Editing a minibinder against ribosome hibernation promoting factor

The target is a ribosome hibernation promoting factor from Planctomycetota, or possibly one domain of it.

Target sequence: MQVTVSARHMEVSQKLREYAEEKAQKFPHFYDRVLSAEIVFDVEGIRHRCDIIVRGDHHTTFVAKEEHENPYAAFDAAEKDLERQLNRHKERHRNRKHPGMDGSPGGA

Starting binder: FEEAVRTLEAMLAEIQELFGADSPVAREFAAMLEEVKRGGELTREQARAMLQLFYDAMDEYYDRVFRNQ

This is the structural model for those sequences.
């Protein structure tokens, strides 16, 4: 899975970049057809935003956008939103044939 | 302006929670916040200085917590 981190109006420190990249490696655990994640940080005044764009096969795209005064917290919120979206998409496609698979630990 | 001050106060509270209210970083951030309140505006230079101090603190905290897991 390809991961990119960029920023607008701010610089991404090495530690922030590493944090975001490491956590993004978990997206395939929620939906194994994920191909890439693009993480974009921005700040307006003192409010930070983190946009995460996750792309999967068959032109699937998942987007989360969160704001916070702490860029780490903005990323964490967006990441959790993406986890929910990916899990929901995976379960929607699996649960039609195997009702016992909905949200089961075996899908994690 | 008042919304910006509330955000800066939330940032200060986060620094204080993580490092202690009497820590050097908390005292420095608080002093900058008092200057902002006294001046009645948040200039771009003040915002950049306060953000940099905040980033350095958050980078230090998250690096330690993240790496220790």
């Amino acid at each position: 899975m390809q991961v990119t981190v960029s920023a607008r109006h701010m610089e991404v420190s090495q530690k922030l970049r590493e944090y975001a990249e490491e956590k993004a490696q978990k997206f395939p655990h929620f939906y194994d057809r994920v191909l890439s994640a693009e993480i974009v940080f921005d700040v307006e005044g003192i409010r930070h935003r983190c946009d995460i764009i996750v792309r999967g096969d068959h032109h699937t795209t998942f987007v989360a956008k969160e704001e916070h005064e702490n860029p780490y917290a903005a990323f964490d919120a967006a990441e959790k939103d993406l986890e929910r979206q990916l899990n929901r998409h995976k379960e929607r496609h699996r649960n039609r044939k195997h009702p016992g698979m909905d949200g089961s630990p075996g899908g994690a | 302006f008042e919304e910006a001050v509330r955000t800066l106060e939330a940032m200060l509270a986060e620094i204080q929670e993580l490092f202690g209210a009497d820590s050097p970083v908390a005292r420095e951030f608080a002093a900058m916040l008092e200057e902002v309140k006294r001046g009645g505006e948040l200039t771009r230079e003040q915002a950049r200085a306060m953000l940099q101090l905040f980033y350095d603190a958050m980078d230090e905290y998250y690096d330690r917590v993240f790496r220790n897991q």

At one end of the site, target loop residue I46 meets binder helices 1 and 3. The middle includes target H48 and the stretch from E69 to Y72. At the other end, a target helix presents K15, Y19 and E22 to binder helix 3.

All structures and outcomes here come from computation rather than measurement. Each step edits the template, meaning the best design so far, and is compared with it.

Step 1 is A4E+A47Q, in helices 1 and 3, where both alanines only graze target I46. Compared with the starting design, the pair is predicted to enhance affinity, and it enters the template. Binder E4 remains peripheral, while Q47 rests against target G45 and I46 and hydrogen bonds to the G45 backbone. Glutamine's reach and amide group plausibly suit this loop, though neither edit is tested alone.

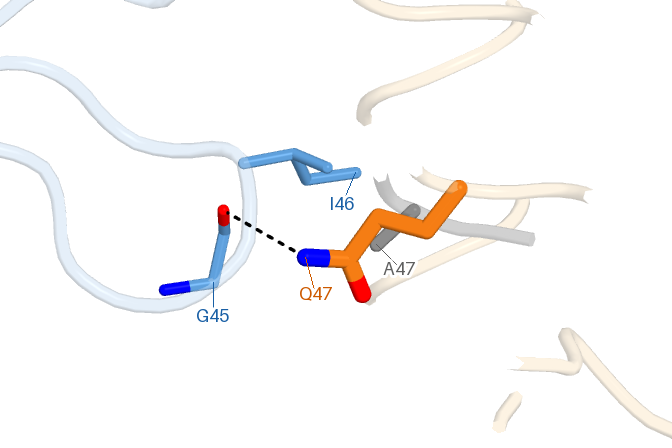
A47Q beside target G45 and I46, with the old side chain gray, the new one orange and target residues blue. Throughout, dashed lines are the polar contacts of just the one model drawn; the text follows the consensus of the predictions, so the two can differ.

For step 2, consider E4R, replacing the glutamate at the edge of target I46. Predicted affinity is neither raised nor lowered, and the template stays. Arginine lies against I46, but the added contact seems to count for little.

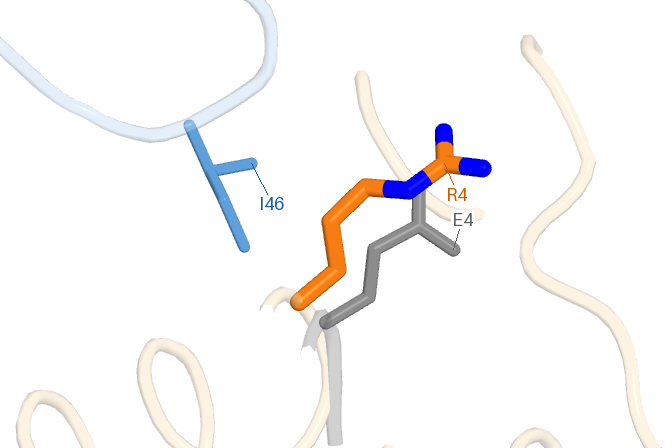
E4R beside target I46.

Step 3 is E4I+F54M. Binder E4 grazes target I46, and F54 in helix 3 contacts target N70. The computed verdict is an equivalent binder, so neither edit is kept. Binder I4 still scarcely reaches I46, and M54 touches N70 and P71. Elsewhere, binder M11 gains I46 while E14 loses its packing against N70, changes that may offset one another.

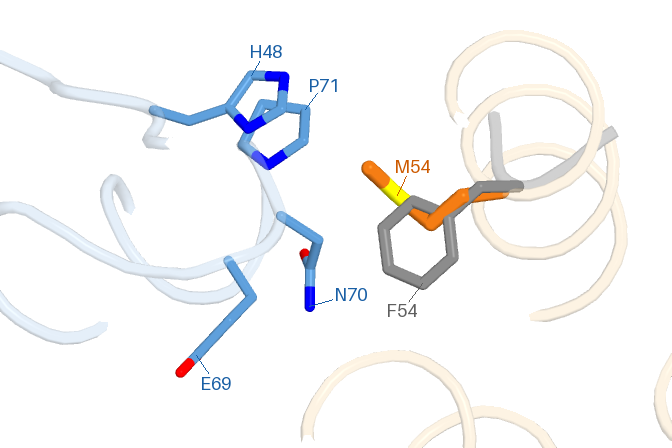
F54M among target H48, E69, N70 and P71.

Step 4, Y55F, edits a helix 3 tyrosine that lies against target H48 and P71 and hydrogen bonds to H48. Predicted binding strength shrinks, so Y55 stays. Phenylalanine keeps the packing but lacks the hydroxyl, which points to the hydrogen bond as a useful part of the interface.

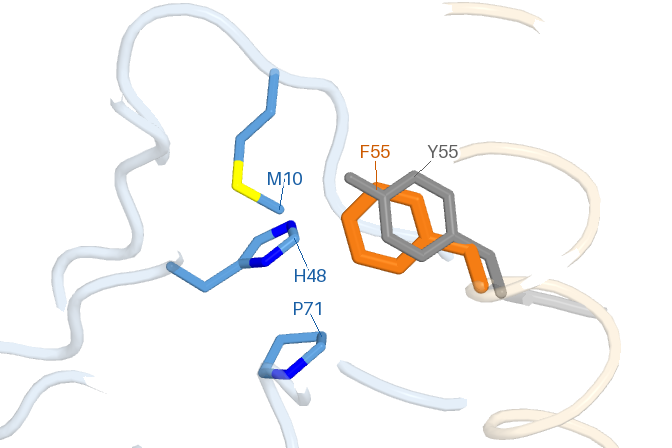
Y55F with target M10, H48 and P71.

Step 5, A10H, replaces a helix 1 alanine in faint contact with target E69. It is predicted to preserve affinity, leaving the template unchanged. Histidine makes fuller contact with E69, so there appears to be room here, but little reward for filling it.

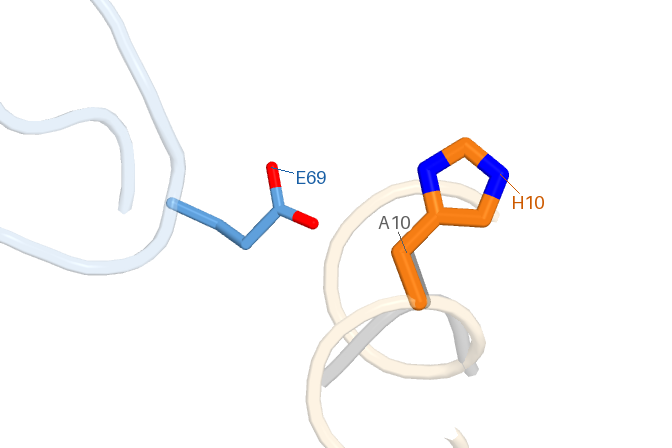
A10H beside target E69.

For step 6, consider T7L, at a helix 1 threonine resting on target I46. Modelled affinity holds level, and T7 stays. Leucine retains I46 and also reaches target R47, suggesting that threonine already supplies the contact that matters.

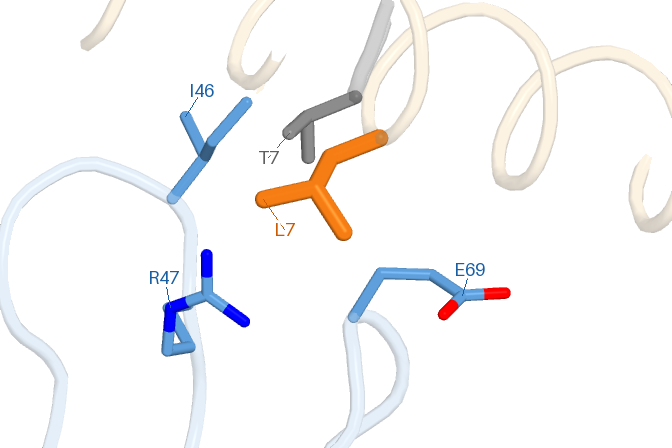
T7L with target I46, R47 and E69.

Step 7 is L8Y+Q47F. Both old residues touch target I46, L8 from helix 1, and Q47 also bonds to the target G45 backbone. The predicted verdict is an impaired binder, and the pair is dropped. Binder Y8 still meets I46, but F47 has no lasting target contact. Binder L51 also loses I46, and Y55 loses P71. The missing amide, the bulkier position 8, or both could be responsible.

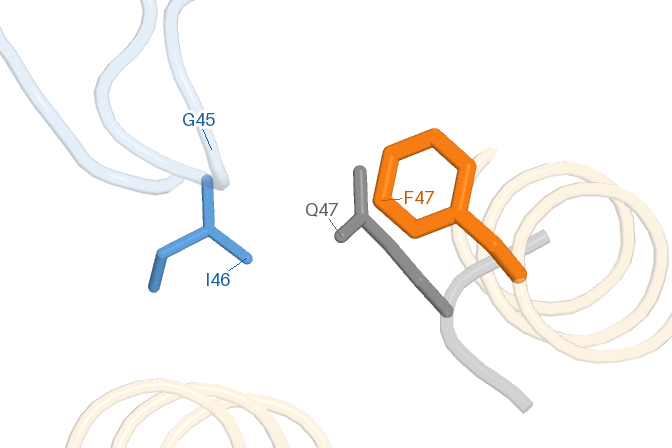
Q47F beside target G45 and I46.

Step 8, E4N+M32Q, changes the glutamate grazing target I46 and a helix 2 methionine without a regular target partner. Computed binding strength persists, and the template stands. Binder N4 settles against I46, while Q32 stays off the interface. Position 4 seems tolerant of quite different chemistries.

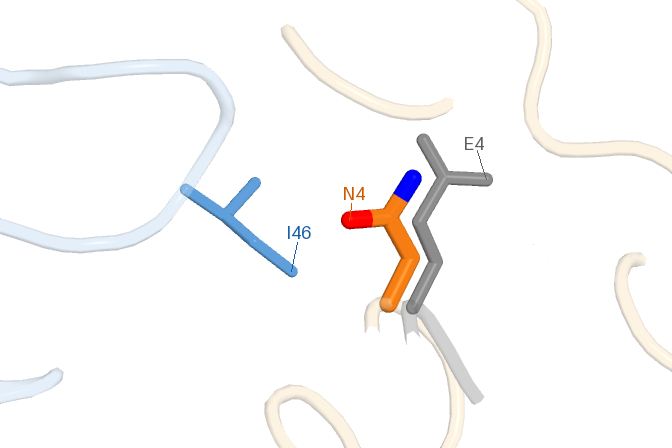
E4N beside target I46.

Step 9 is F1M+E14T. Binder F1, at the chain's start, has no stable target contact. E14 in helix 1 touches and hydrogen bonds to target N70, but sits near the negative charge of target E69. The pair is predicted to enhance affinity greatly and joins the template. Binder M1 stays off the target, and T14 just brushes E69. Relief of charge repulsion may outweigh the lost hydrogen bond, although position 1 could also contribute.

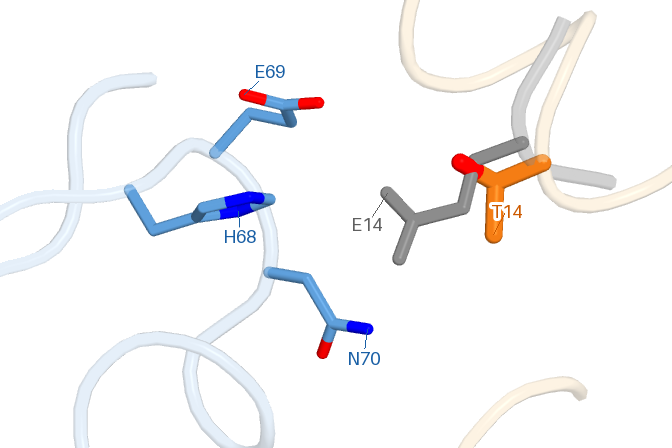
E14T with target H68, E69 and N70.

For step 10, consider M11K+R38A. M11 in helix 1 lies against target I46 and E69, while R38 in helix 2 has no persistent target partner. Predicted affinity is sharply lowered, and both edits are discarded. Binder K11 keeps both contacts and hydrogen bonds to both backbones, A38 stays off the target, and binder loop residue L42 loses I46. The new bonds may not repay the cost of partly burying a charge.

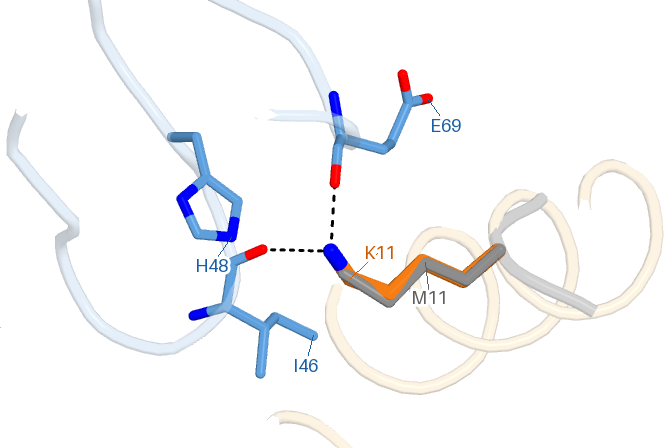
M11K with target I46, H48 and E69.

Step 11, L18A, shortens a helix 1 leucine that makes no regular contact with the target. The computed verdict is an improved binder, and A18 enters the template. Alanine makes no such contact either, so the interface contacts do not explain the gain.

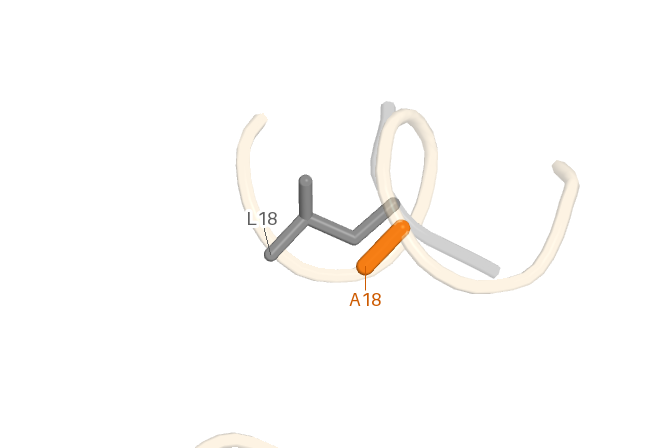
L18A, with no target residue near enough to draw.

Step 12, E34D+R38A, changes two helix 2 residues outside the interface. Predicted binding strength persists, and neither edit is kept. Both positions remain off the target, while binder R67 gains a salt bridge to target E18 and F66 loses target E22. Tolerance of R38A here casts suspicion on M11K in step 10.

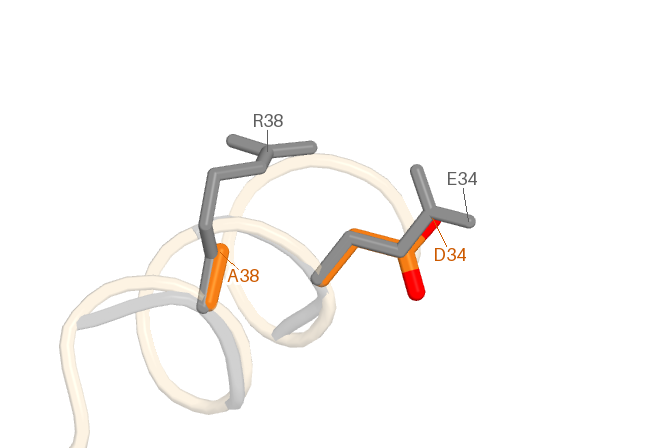
E34D+R38A, with no target residue near enough to draw.

Step 13, Y62I, replaces a helix 3 tyrosine lying against target Y19 and Y72. It is predicted to reduce affinity, so Y62 stays. Isoleucine touches the same pair, and binder D59 gains packing against Y72. A broad aromatic ring probably fits these two tyrosines better than a short, branched side chain does.

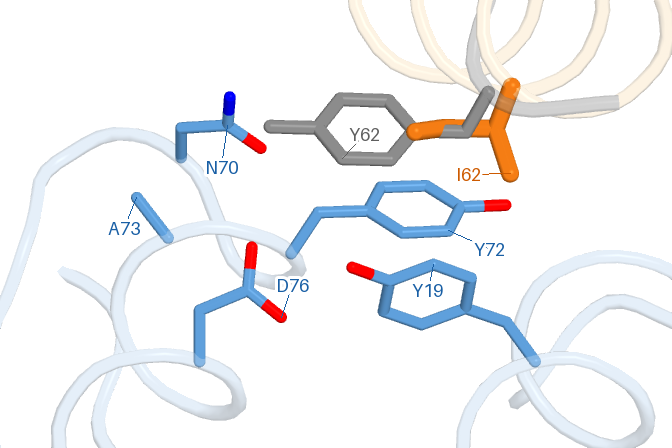
Y62I among target Y19, N70, Y72, A73 and D76.

For step 14, consider M1F+L53V, restoring the original first residue and editing helix 3. Neither old residue has a lasting target contact. Modelled affinity is greatly lowered, and the pair is rejected. The new residues also stay off the target, so contacts offer no explanation. Valine's lower helix propensity might matter, as might position 1, which also changes in step 9.

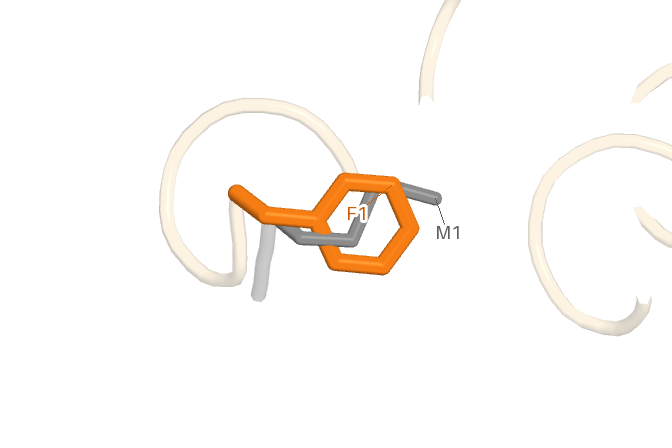
M1F, with no target residue near enough to draw.

Step 15 is Y55K+M58S, both in helix 3. Y55 bonds to target H48 and rests on H48 and P71, while M58 covers target N70 and Y72. The predicted verdict is a severely impaired binder, and the template stands. Binder K55 only skims target E11, and S58 keeps just Y72. Binder D59 gains packing against Y72, but L42 loses I46. Stripping nonpolar surface and a hydrogen bond from the middle of the site likely explains the loss.

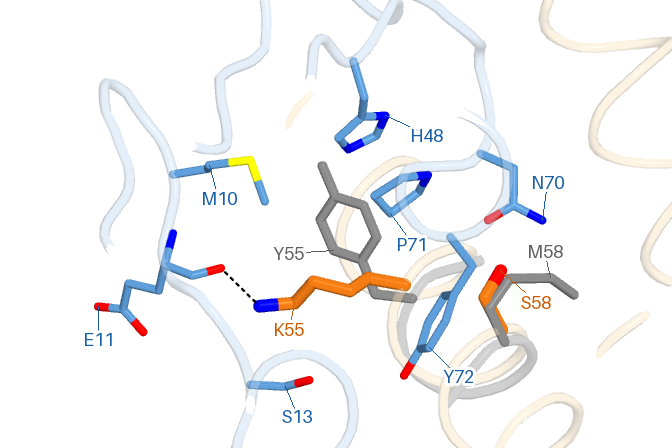
Y55K+M58S with target residues including E11, H48, N70, P71 and Y72.

Step 16 is A10L+F54Y. In this template, binder A10 contacts target E69 and F54 contacts target N70. Computed binding strength shrinks, so both edits are dropped. Each new residue keeps the same partner, and binder R67 gains a salt bridge to target E18. These contacts do not account for the decline.

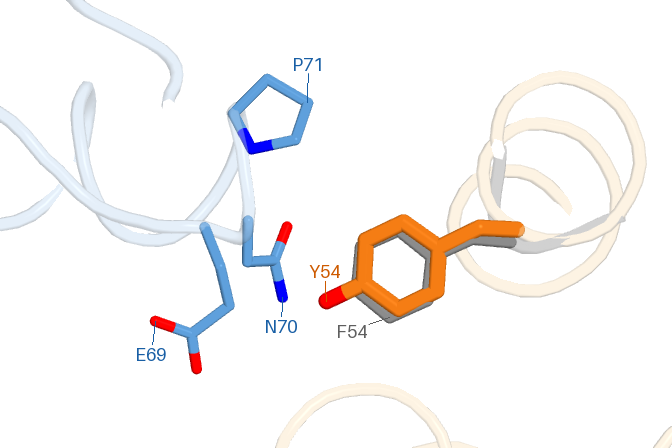
F54Y with target E69, N70 and P71.

Step 17, L51I, edits a helix 3 leucine resting on target I46. It is predicted to reduce affinity, and L51 stays. Isoleucine still meets I46, which gains binder E4 and loses L42. Binder Y55 leaves target H48 and bonds instead to the backbone of target E11 and S13. Moving a side chain's branch point seems enough to disturb its neighbor one helical turn away.

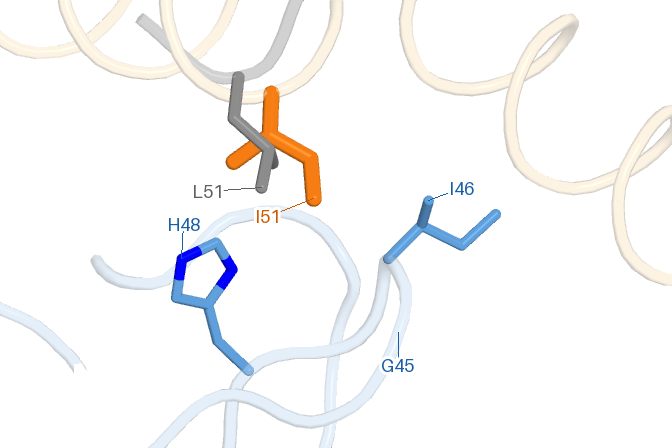
L51I with target G45, I46 and H48.

For step 18, consider M11N+L51F, at residues touching target E69 and I46 respectively. Predicted affinity is steeply lowered, and neither edit is kept. Both contacts survive, F51 adds target H48, and binder E4 gains I46. However, packing is lost between binder Q47, M58 and F66 and target G45, N70 and E22 respectively. The larger ring may unseat helix 3, or position 11 may need a nonpolar residue.

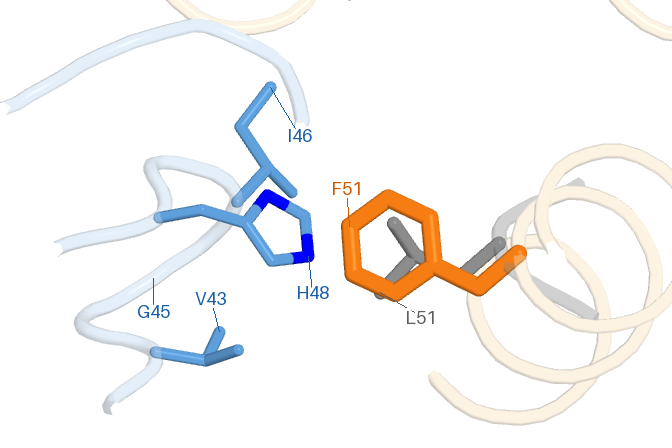
L51F with target V43, G45, I46 and H48.

The best design overall carries F1M+A4E+E14T+L18A+A47Q. It is predicted to bind far better than the start, and its interface is modelled with confidence.

Final binder: MEEEVRTLEAMLATIQEAFGADSPVAREFAAMLEEVKRGGELTREQQRAMLQLFYDAMDEYYDRVFRNQ

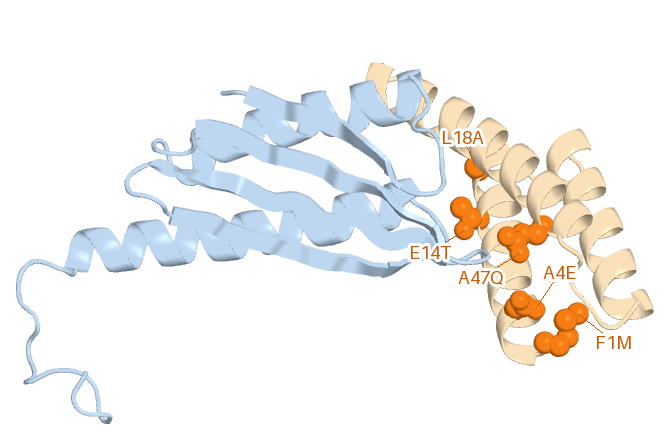
The final complex, with the target pale blue, the binder pale orange and side chains that differ from the start as orange spheres.

The predictions favor a largely nonpolar cradle for target I46, formed by binder T7, L8, L42 and L51, with Q47 offering an amide to the target G45 backbone. In the middle, they favor tyrosine at binder position 55, whose hydroxyl bonds to target H48, with nonpolar M11, F54 and M58 against target E69, N70 and Y72. Farther along, aromatic binder Y62 suits target Y19 and Y72. Binder D59 bonds to target S13 and Y72, D63 pairs with target K15, and F66 covers target Y19 and E22, though no step tests these three.

The predictions disfavor isoleucine at binder positions 51 and 62 and loss of the Y55 hydroxyl. Paired edits also argue, less firmly, against polar residues at 11, a ring at 47 or 51, and an acid at 14 near target E69. Extra contact at binder positions 4, 7 and 10 brings no predicted gain, whereas a residue off the interface, such as alanine at 18, can still matter.